The target was a SpoIIAA-like protein from Desulfobaculum bizertense, possibly one domain of it.

Target sequence: MIERIVLPQNSEALAFRICEKVTKEEYLDVVRPAAEEAFSGDKKIPLFIEVEPGTSFEVAALFEDSFVALKFHGKISRAAFVADEAWIKNTVSVVKTVLRIDAQTFPHEQRLDAIQWVTQ

The starting minibinder had an extended N-terminal loop followed by two helices: QPAIFINFNGDEQETFQPFFEAVLEVIERVLDKLEENDDEDDEELYEEAEDELKSIEDQAAKLFEELAKKQQQ

Here is the predicted structure of the unmutated complex.
């Protein structure tokens, strides 16, 4: 499931919570329209993504992020990932270098720190 | 065909890794070329990238579909 959320004290951030099973249809219906709306202006937008443990992904959904990331790579000011699983931290470390984005991973216990950091 | 779901806490990460690296290589090449040409709106370059990324997706889907069938047999 992909859910668009609103961060406290920052309505300009593009924010999602990801849990259970992620499908291509959810990505196309939730993420793509929200990203096109948020990145339509000239301002860089904070990105906040919360990933719950045990989330599984439809293979078809995994590469939709890659083209959206490429298309909008210059529109992200900072990206915060709230997740406890090691694979996310490793992935974010590589992706931040390739996409040239200021990205950081936070454990769930530091969710409020992530919100504060990404909105600066 | 049934949807195939993967979880990155297990062995699926090793199978997925080459496709992930291929995706990153495409992205890096495109960003380098955009920076070299100072042309952020190169429609042809983005169309070629989308095609390459789609091809990687198709290869990954075929492999994971085959692996799922083997595990159920």
């Amino acid at each position: 499931m992909i859910e668009r959320i609103v961060l406290p004290q920052n309505s300009e951030a593009l924010a999602f919570r990801i849990c259970e099973k992620v499908t291509k249809e959810e990505y196309l219906d939730v993420v793509r329209p929200a990203a096109e709306e948020a990145f339509s202006g000239d301002k860089k937008i904070p990105l906040f993504i919360e990933v719950e443990p045990g989330t599984s992904f439809e293979v078809a959904a995994l590469f939709e992020d890659s083209f959206v990331a490429l298309k909008f790579h210059g529109k992200i000011s900072r990206a915060a990932f709230v997740a406890d699983e090691a694979w996310i931290k490793n992935t974010v470390s590589v992706v931040k270098t390739v996409l040239r984005i200021d990205a950081q991973t936070f454990p769930h216990e530091q969710r409020l720190d992530a919100i504060q950091w990404v909105t600066q | 065909q049934p949807a195939i779901f993967i979880n990155f806490n297990g062995d699926e990460q090793e199978t997925f890794q080459p496709f992930f690296e291929a995706v990153l290589e495409v992205i890096e090449r495109v960003l380098d070329k955009l920076e070299e040409n100072d042309d952020e709106d190169d429609e042809e370059l983005y169309e070629e990238a989308e095609d390459e990324l789609k091809s990687i997706e198709d290869q990954a889907a075929k492999l994971f579909e085959e692996l799922a069938k083997k595990q159920q047999q």

The target's site combined exposed backbone around Phe57 and Val59 with a hydrophobic helical surface that included Leu62, Phe63, Phe67, Leu70, Trp87 and Val98. Charged residues such as Glu64 and Arg100 bordered it. All structures and outcomes here were computed, so they are plausible predictions that no experiment has verified.

## Round 1: position 53

Leu53→Met raised predicted affinity and gave the new working design. Both side chains packed from the binder's second helix against target Ser66 and Phe67. Flexible, unbranched methionine may have fitted that surface more comfortably. Binder Glu57 also moved away from target Glu64, possibly easing repulsion between their negative charges.

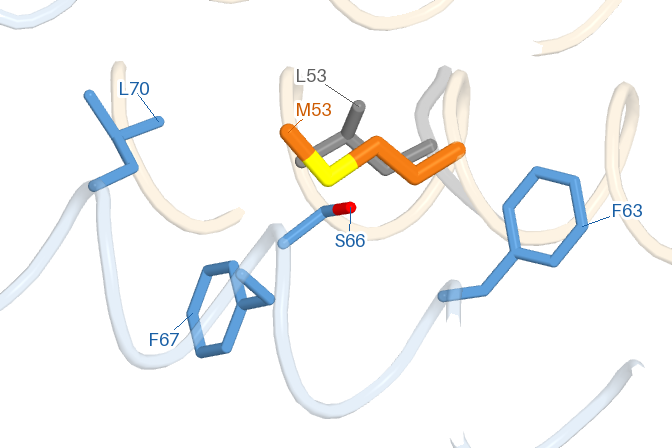
Leu53→Met near target Phe63, Ser66, Phe67 and Leu70, with the old side chain gray, the new one orange and target residues blue. Throughout, dashed lines are the polar contacts of just the one model drawn; a bond that most other predictions lack is treated as absent in the text.

## Round 2: position 31

Swapping in Leu31→Ile left modelled binding about level with the working design, and leucine stayed. In the first helix, either isomer touched target Leu70, His73, Leu99 and Arg100, suggesting that this patch was indifferent to where the side chain branched.

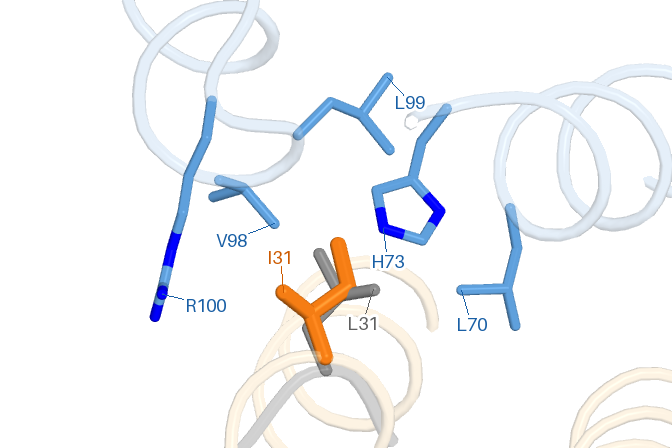
Leu31→Ile near target Leu70, His73, Val98, Leu99 and Arg100.

## Round 3: positions 5 and 6

As far as predicted binding went, Phe5→Lys + Ile6→Val was roughly neutral and was not adopted. The binder's Phe5 had packed on target Lys21, Thr23 and Ser56 through Glu58, whereas lysine formed salt bridges with Glu25 and Glu58.

The loop also slid along the target. Binder residue 6 switched its backbone hydrogen bond from target Phe57 to Val59, and binder Phe8 took over the bond to Phe57. A similar outcome thus concealed a different arrangement.

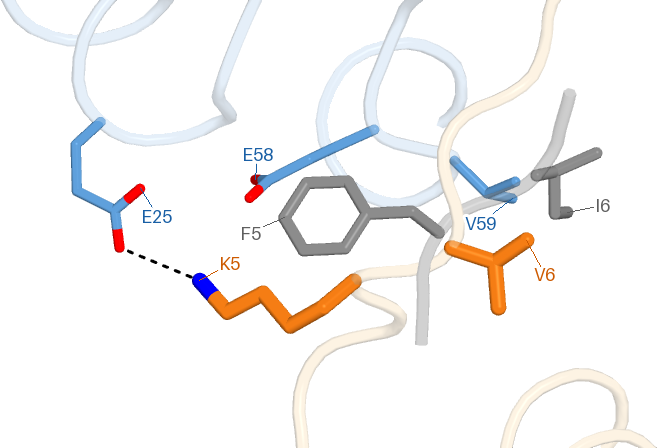
Phe5→Lys + Ile6→Val near target Glu25, Glu58 and Val59, with the old binder laid onto the new pose.

## Round 4: positions 24, 27, 35 and 60

The binder carrying Leu24→Phe + Ile27→Leu + Glu35→Val + Ala60→Gly was predicted to bind more weakly than the working design and was set aside. Its Phe24 and Leu27 both left target Val98, although they reached other neighbors. Val35 could not keep the salt bridge to target Arg100, and Gly60 lost the contact with target Phe63. Glycine also tends to destabilize helices, but no single substitution could be blamed.

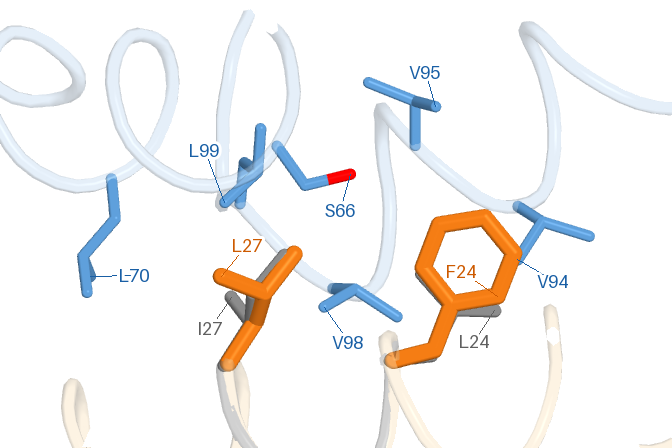
Ile27→Leu and Leu24→Phe near target Ser66, Leu70, Val94, Val95, Val98 and Leu99.

## Round 5: positions 24, 32, 46 and 50

With Leu24→Phe + Asp32→Asn + Tyr46→Ile + Glu50→Ile, modelled binding appeared enhanced, and all four were carried forward. This time the binder's Phe24 kept target Val98 while adding Val94 and Val95. Asn32 traded a salt bridge with target Arg100 for a hydrogen bond.

On the second helix, Ile46 retained target Leu70, and Ile50 replaced a charged side chain against the ring of target Phe67. Better hydrophobic matching was a plausible explanation, though the credit belonged to the set.

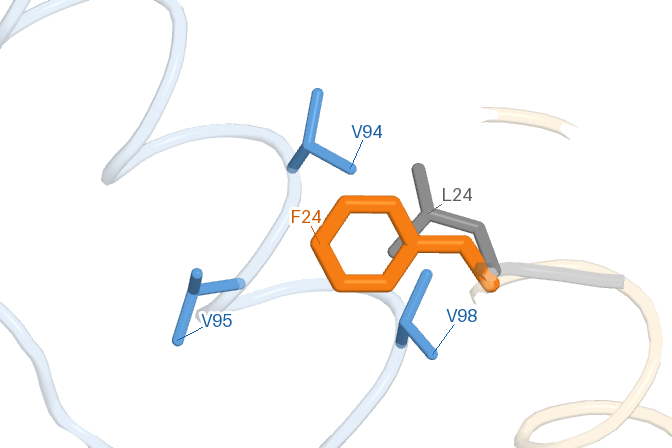
Leu24→Phe near target Val94, Val95 and Val98.

## Round 6: position 60

After Ala60→Gln, the binder showed about the same computed affinity as the working design, which kept alanine. Alanine had only grazed target Phe63, and the longer glutamine merely brushed Phe63 and Val59. This second-helix position seemed too peripheral for the extra length to help.

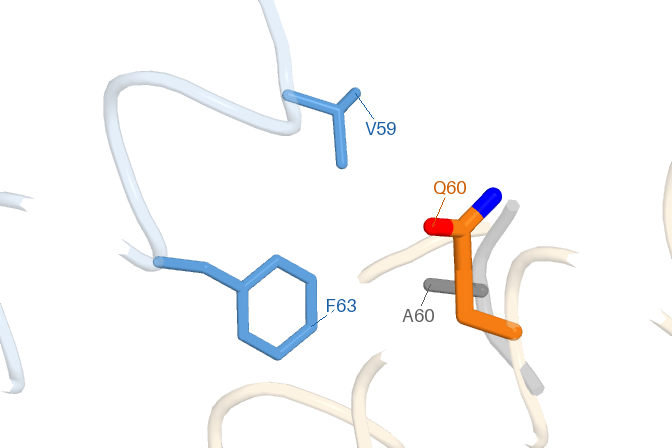
Ala60→Gln near target Val59 and Phe63.

## Round 7: positions 7 and 8

Predicted affinity rose with Asn7→Asp + Phe8→Gly, and both joined the working design. Glycine gave up the packing of binder Phe8 against target Phe57, Leu62 and Trp87. However, Asp7 settled on target Ser56 and made a hydrogen bond involving backbone with Trp87, where asparagine had hardly engaged the target. Binder Ile6 also reached Trp87. Removing a bulky ring and adding flexibility may have let the loop seat better.

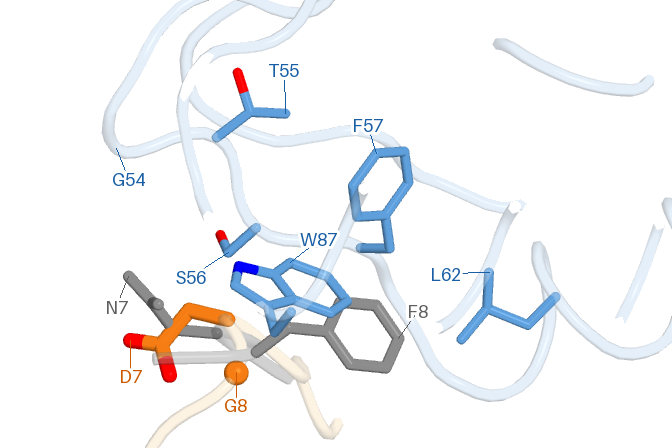
Asn7→Asp + Phe8→Gly near target Gly54, Thr55, Ser56, Phe57, Leu62 and Trp87.

## Round 8: positions 4 and 54

Swapping in Ile4→Pro + Lys54→Arg made a stronger predicted binder, and the pair was kept. The binder's Pro4 preserved both the packing and the backbone hydrogen bond with target Val59, since proline can still accept a bond through its carbonyl. Its ring may also have stiffened the loop. Arg54 lay on target Phe67, as lysine had, and added a salt bridge with Glu64. Either change could have supplied the gain.

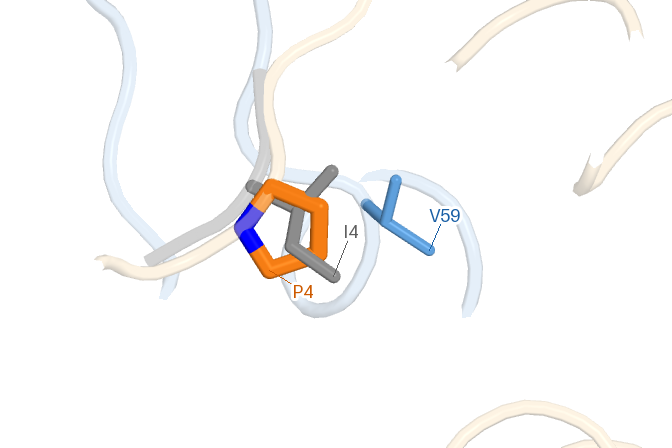
Ile4→Pro near target Val59.

## Round 9: position 49

For modelled binding, Ala49→Gly was about neutral and was not retained. Both residues made only glancing contact with target Leu70, so the methyl group at this second-helix position probably contributed little.

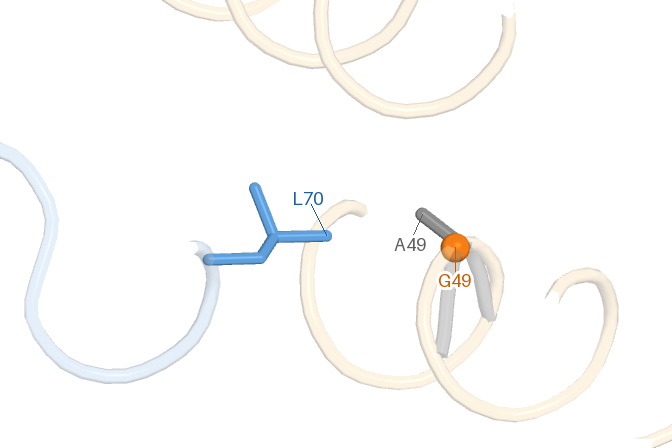
Ala49→Gly near target Leu70.

## Round 10: position 5

Tested alone, Phe5→Lys was predicted to bind more weakly than the working design, so phenylalanine stayed. The binder's ring had covered target Lys21, Ser56, Phe57 and Glu58, while lysine touched only Ser56. The salt bridges seen in round 3, where the loop had shifted, did not form. Lost packing apparently went uncompensated here.

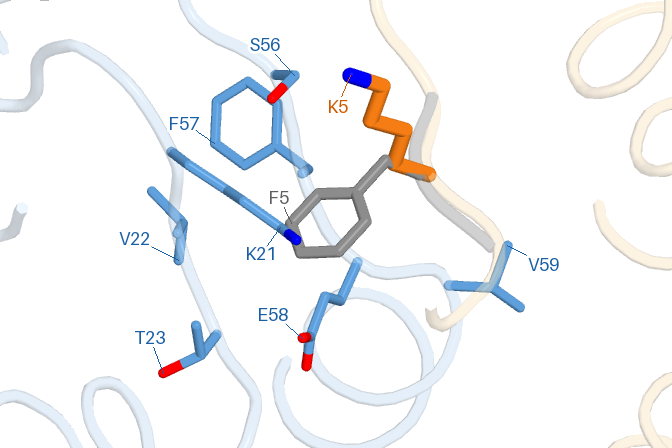
Phe5→Lys near target Lys21, Val22, Thr23, Ser56, Phe57, Glu58 and Val59.

## Round 11: positions 61 and 64

In the presence of Ala61→Ile + Phe64→Met, predicted binding appeared diminished, and neither was kept. At this stage neither original residue, both in the binder's second helix, touched the target consistently. Ile61 remained out of contact and Met64 gained packing on target Val59, so the contacts did not explain the loss.

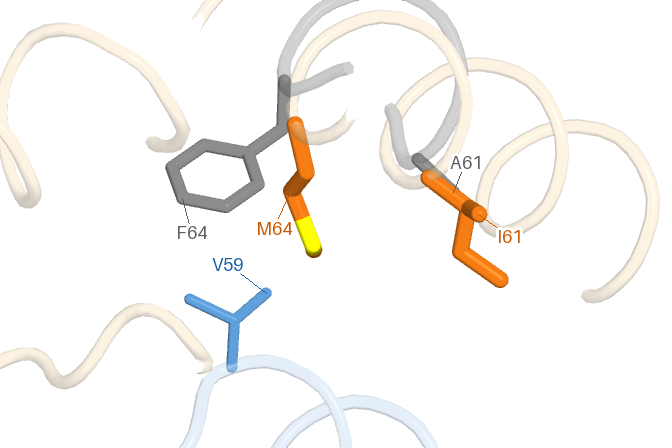
Phe64→Met and Ala61→Ile, with target Val59 drawn.

## Round 12: position 13

After Gln13→Ile, the binder showed a loss in computed affinity, and the working design was unchanged. Glutamine, in the first helix, had no lasting target contact, whereas isoleucine packed on target Trp87. The contacts left the decline unexplained, and an added hydrophobic contact was evidently no guarantee of improvement.

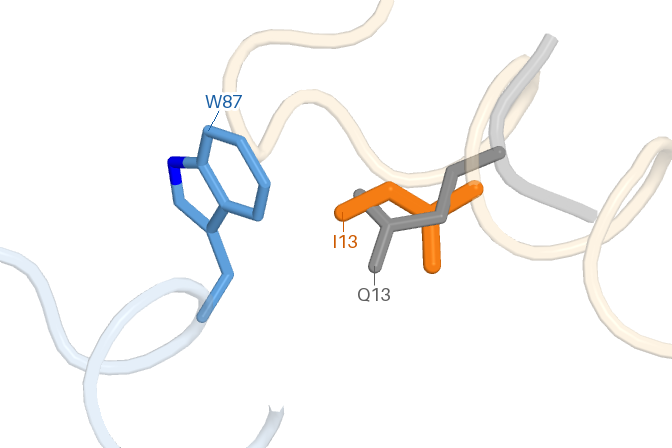
Gln13→Ile near target Trp87.

## Round 13: positions 6 and 13

Predicted affinity fell sharply with Ile6→Val + Gln13→Ile, and the pair was discarded. The binder's Ile6 had packed on target Val59, Leu62 and Trp87, but valine packed on Glu58 instead, and Ile13 made no stable contact. The loop had changed register, with binder Pro4 leaving target Val59 to bond with the backbone of Phe57. That displacement may explain why the loss was larger than with Ile13 alone.

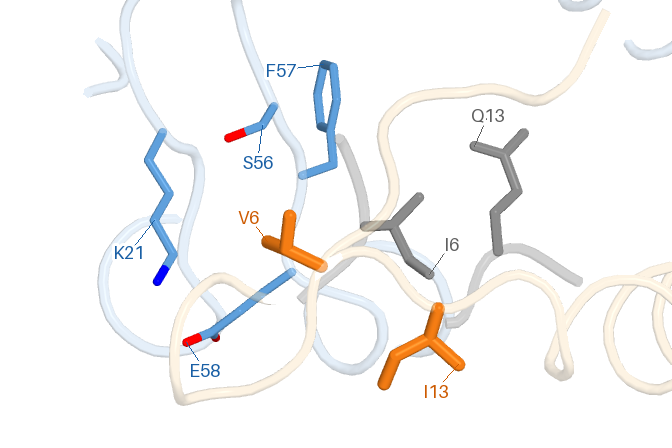
Ile6→Val + Gln13→Ile with target Lys21, Ser56, Phe57 and Glu58, and the old binder laid onto the new pose.

## Round 14: positions 6 and 61

Swapping in Ile6→Val + Ala61→Ile left predicted binding much like that of the working design, and neither was adopted. The binder's shorter Val6 lost the packing on target Val59, Leu62 and Trp87 but held the backbone bond to Phe57. Position 61 again stayed clear of the target. With the loop in register, the lost packing seemed affordable.

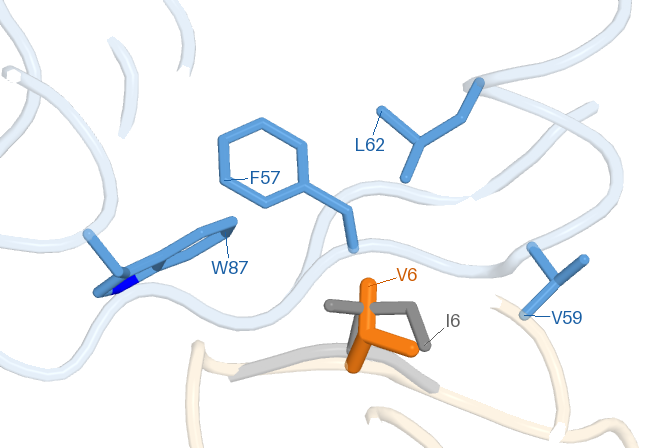
Ile6→Val near target Phe57, Val59, Leu62 and Trp87.

## Round 15: positions 6 and 31

As far as computed binding went, Ile6→Val + Leu31→Ile was also roughly neutral and was not kept. Binder Val6 again retained only its backbone bond to target Phe57. Ile31 stayed on target His73 and Leu99 while exchanging Leu70 for Arg100, consistent with the tolerance seen in round 2.

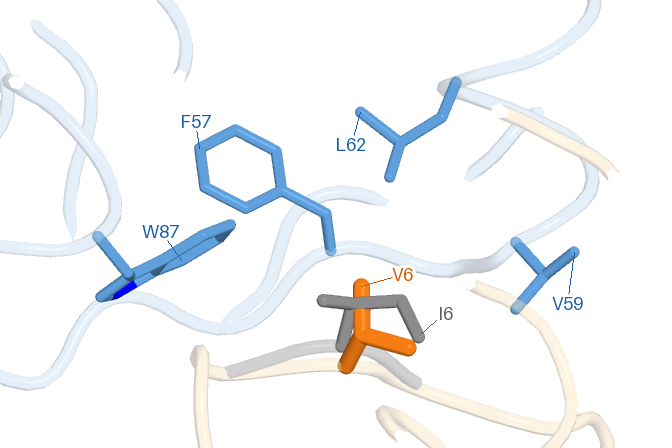
Ile6→Val beside target Phe57, Val59, Leu62 and Trp87.

## Round 16: positions 5, 7, 31 and 56

The binder with Phe5→Asn + Asp7→His + Leu31→Asp + Ile56→Leu was predicted to bind far more weakly and was dropped. It could not be placed reliably on the target, so only the old contacts offered clues. Binder Phe5 and Asp7 had helped seat the loop, while Ile56 had only skimmed target Phe63. Aspartate at 31 would have put a charge beside target Leu70 and Leu99. Disturbing both ends of the interface at once may have been too costly.

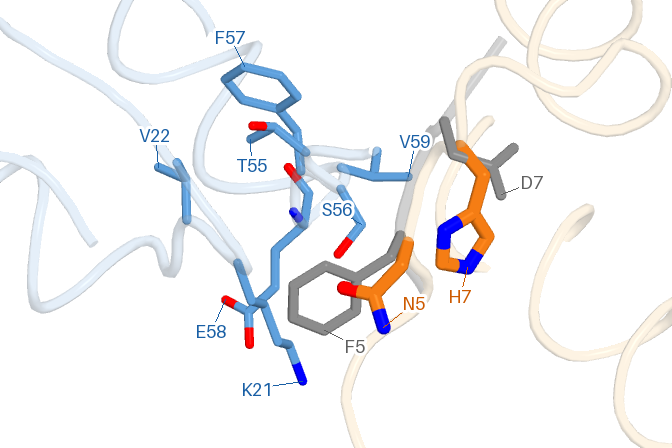
Phe5→Asn and Asp7→His with target Lys21, Val22 and Thr55 through Val59.

## Round 17: positions 20 and 49

With Phe20→Val + Ala49→Ser, modelled binding appeared diminished, and the working design stood. From the first helix, binder Phe20 had spanned target Val59, Leu62 and Phe63. Valine reached none of them consistently, although binder Phe16 picked up Leu62 and Phe63. Ser49, like alanine, only brushed target Leu70. The lost ring was the likelier cause, but it was not tested alone.

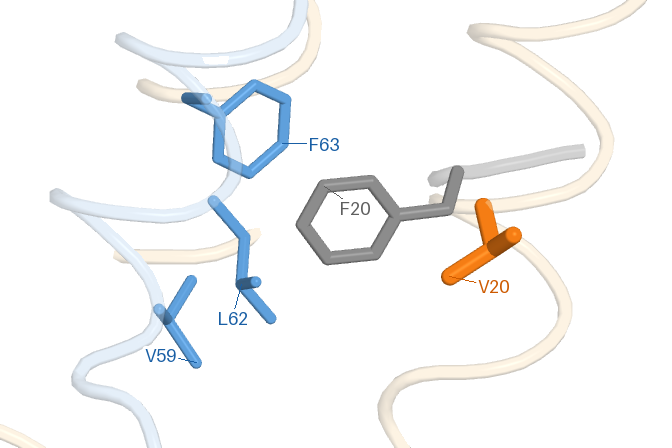
Phe20→Val near target Val59, Leu62 and Phe63.

## What the target favored

The best design emerged from round 8 and carried Ile4→Pro + Asn7→Asp + Phe8→Gly + Leu24→Phe + Asp32→Asn + Tyr46→Ile + Glu50→Ile + Leu53→Met + Lys54→Arg. It was predicted to bind far better than the start, with a confidently modelled interface.

Final sequence: QPAPFIDGNGDEQETFQPFFEAVFEVIERVLNKLEENDDEDDEELIEEAIDEMRSIEDQAAKLFEELAKKQQQ

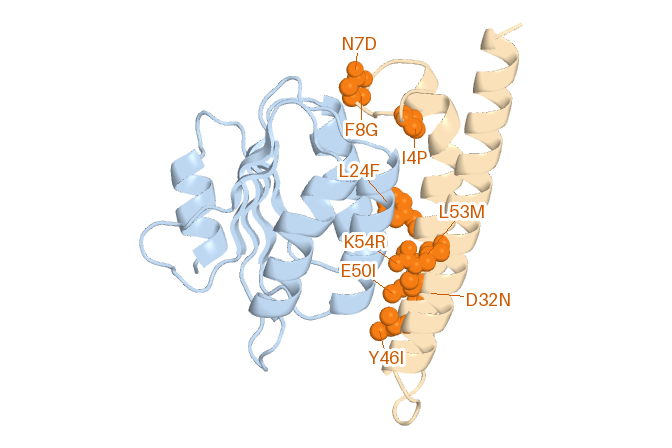
The whole final complex, with the target pale blue, the binder pale orange and side chains that differ from the start as orange spheres.

The predictions favored a binder loop held in register, with backbone bonds from positions 4 and 6 to target Val59 and Phe57. That loop did best with proline at 4, an aromatic ring at 5 and the Asp7 and Gly8 pair beside target Trp87. Position 6 accepted isoleucine or, less dependably, valine.

On the helices, they favored hydrophobic coverage: phenylalanine at binder position 20 against target Val59, Leu62 and Phe63, phenylalanine at 24 against Val94 and Val98, and aliphatic residues at 27 and 31 near Leu70. Binder Ile46, Ile50 and Met53 covered target Leu70 and Phe67. At the margins, binder Arg54 paired with target Glu64, and Asn32 and Glu35 with target Arg100, though none was tested alone.

The predictions argued against small or polar replacements for the rings at binder positions 5 and 20, and probably against a charge at 31. They also disfavored isoleucine at 13 and methionine at 64, the latter tried only with Ile61. The changes tried at peripheral positions 49 and 60 offered nothing over alanine.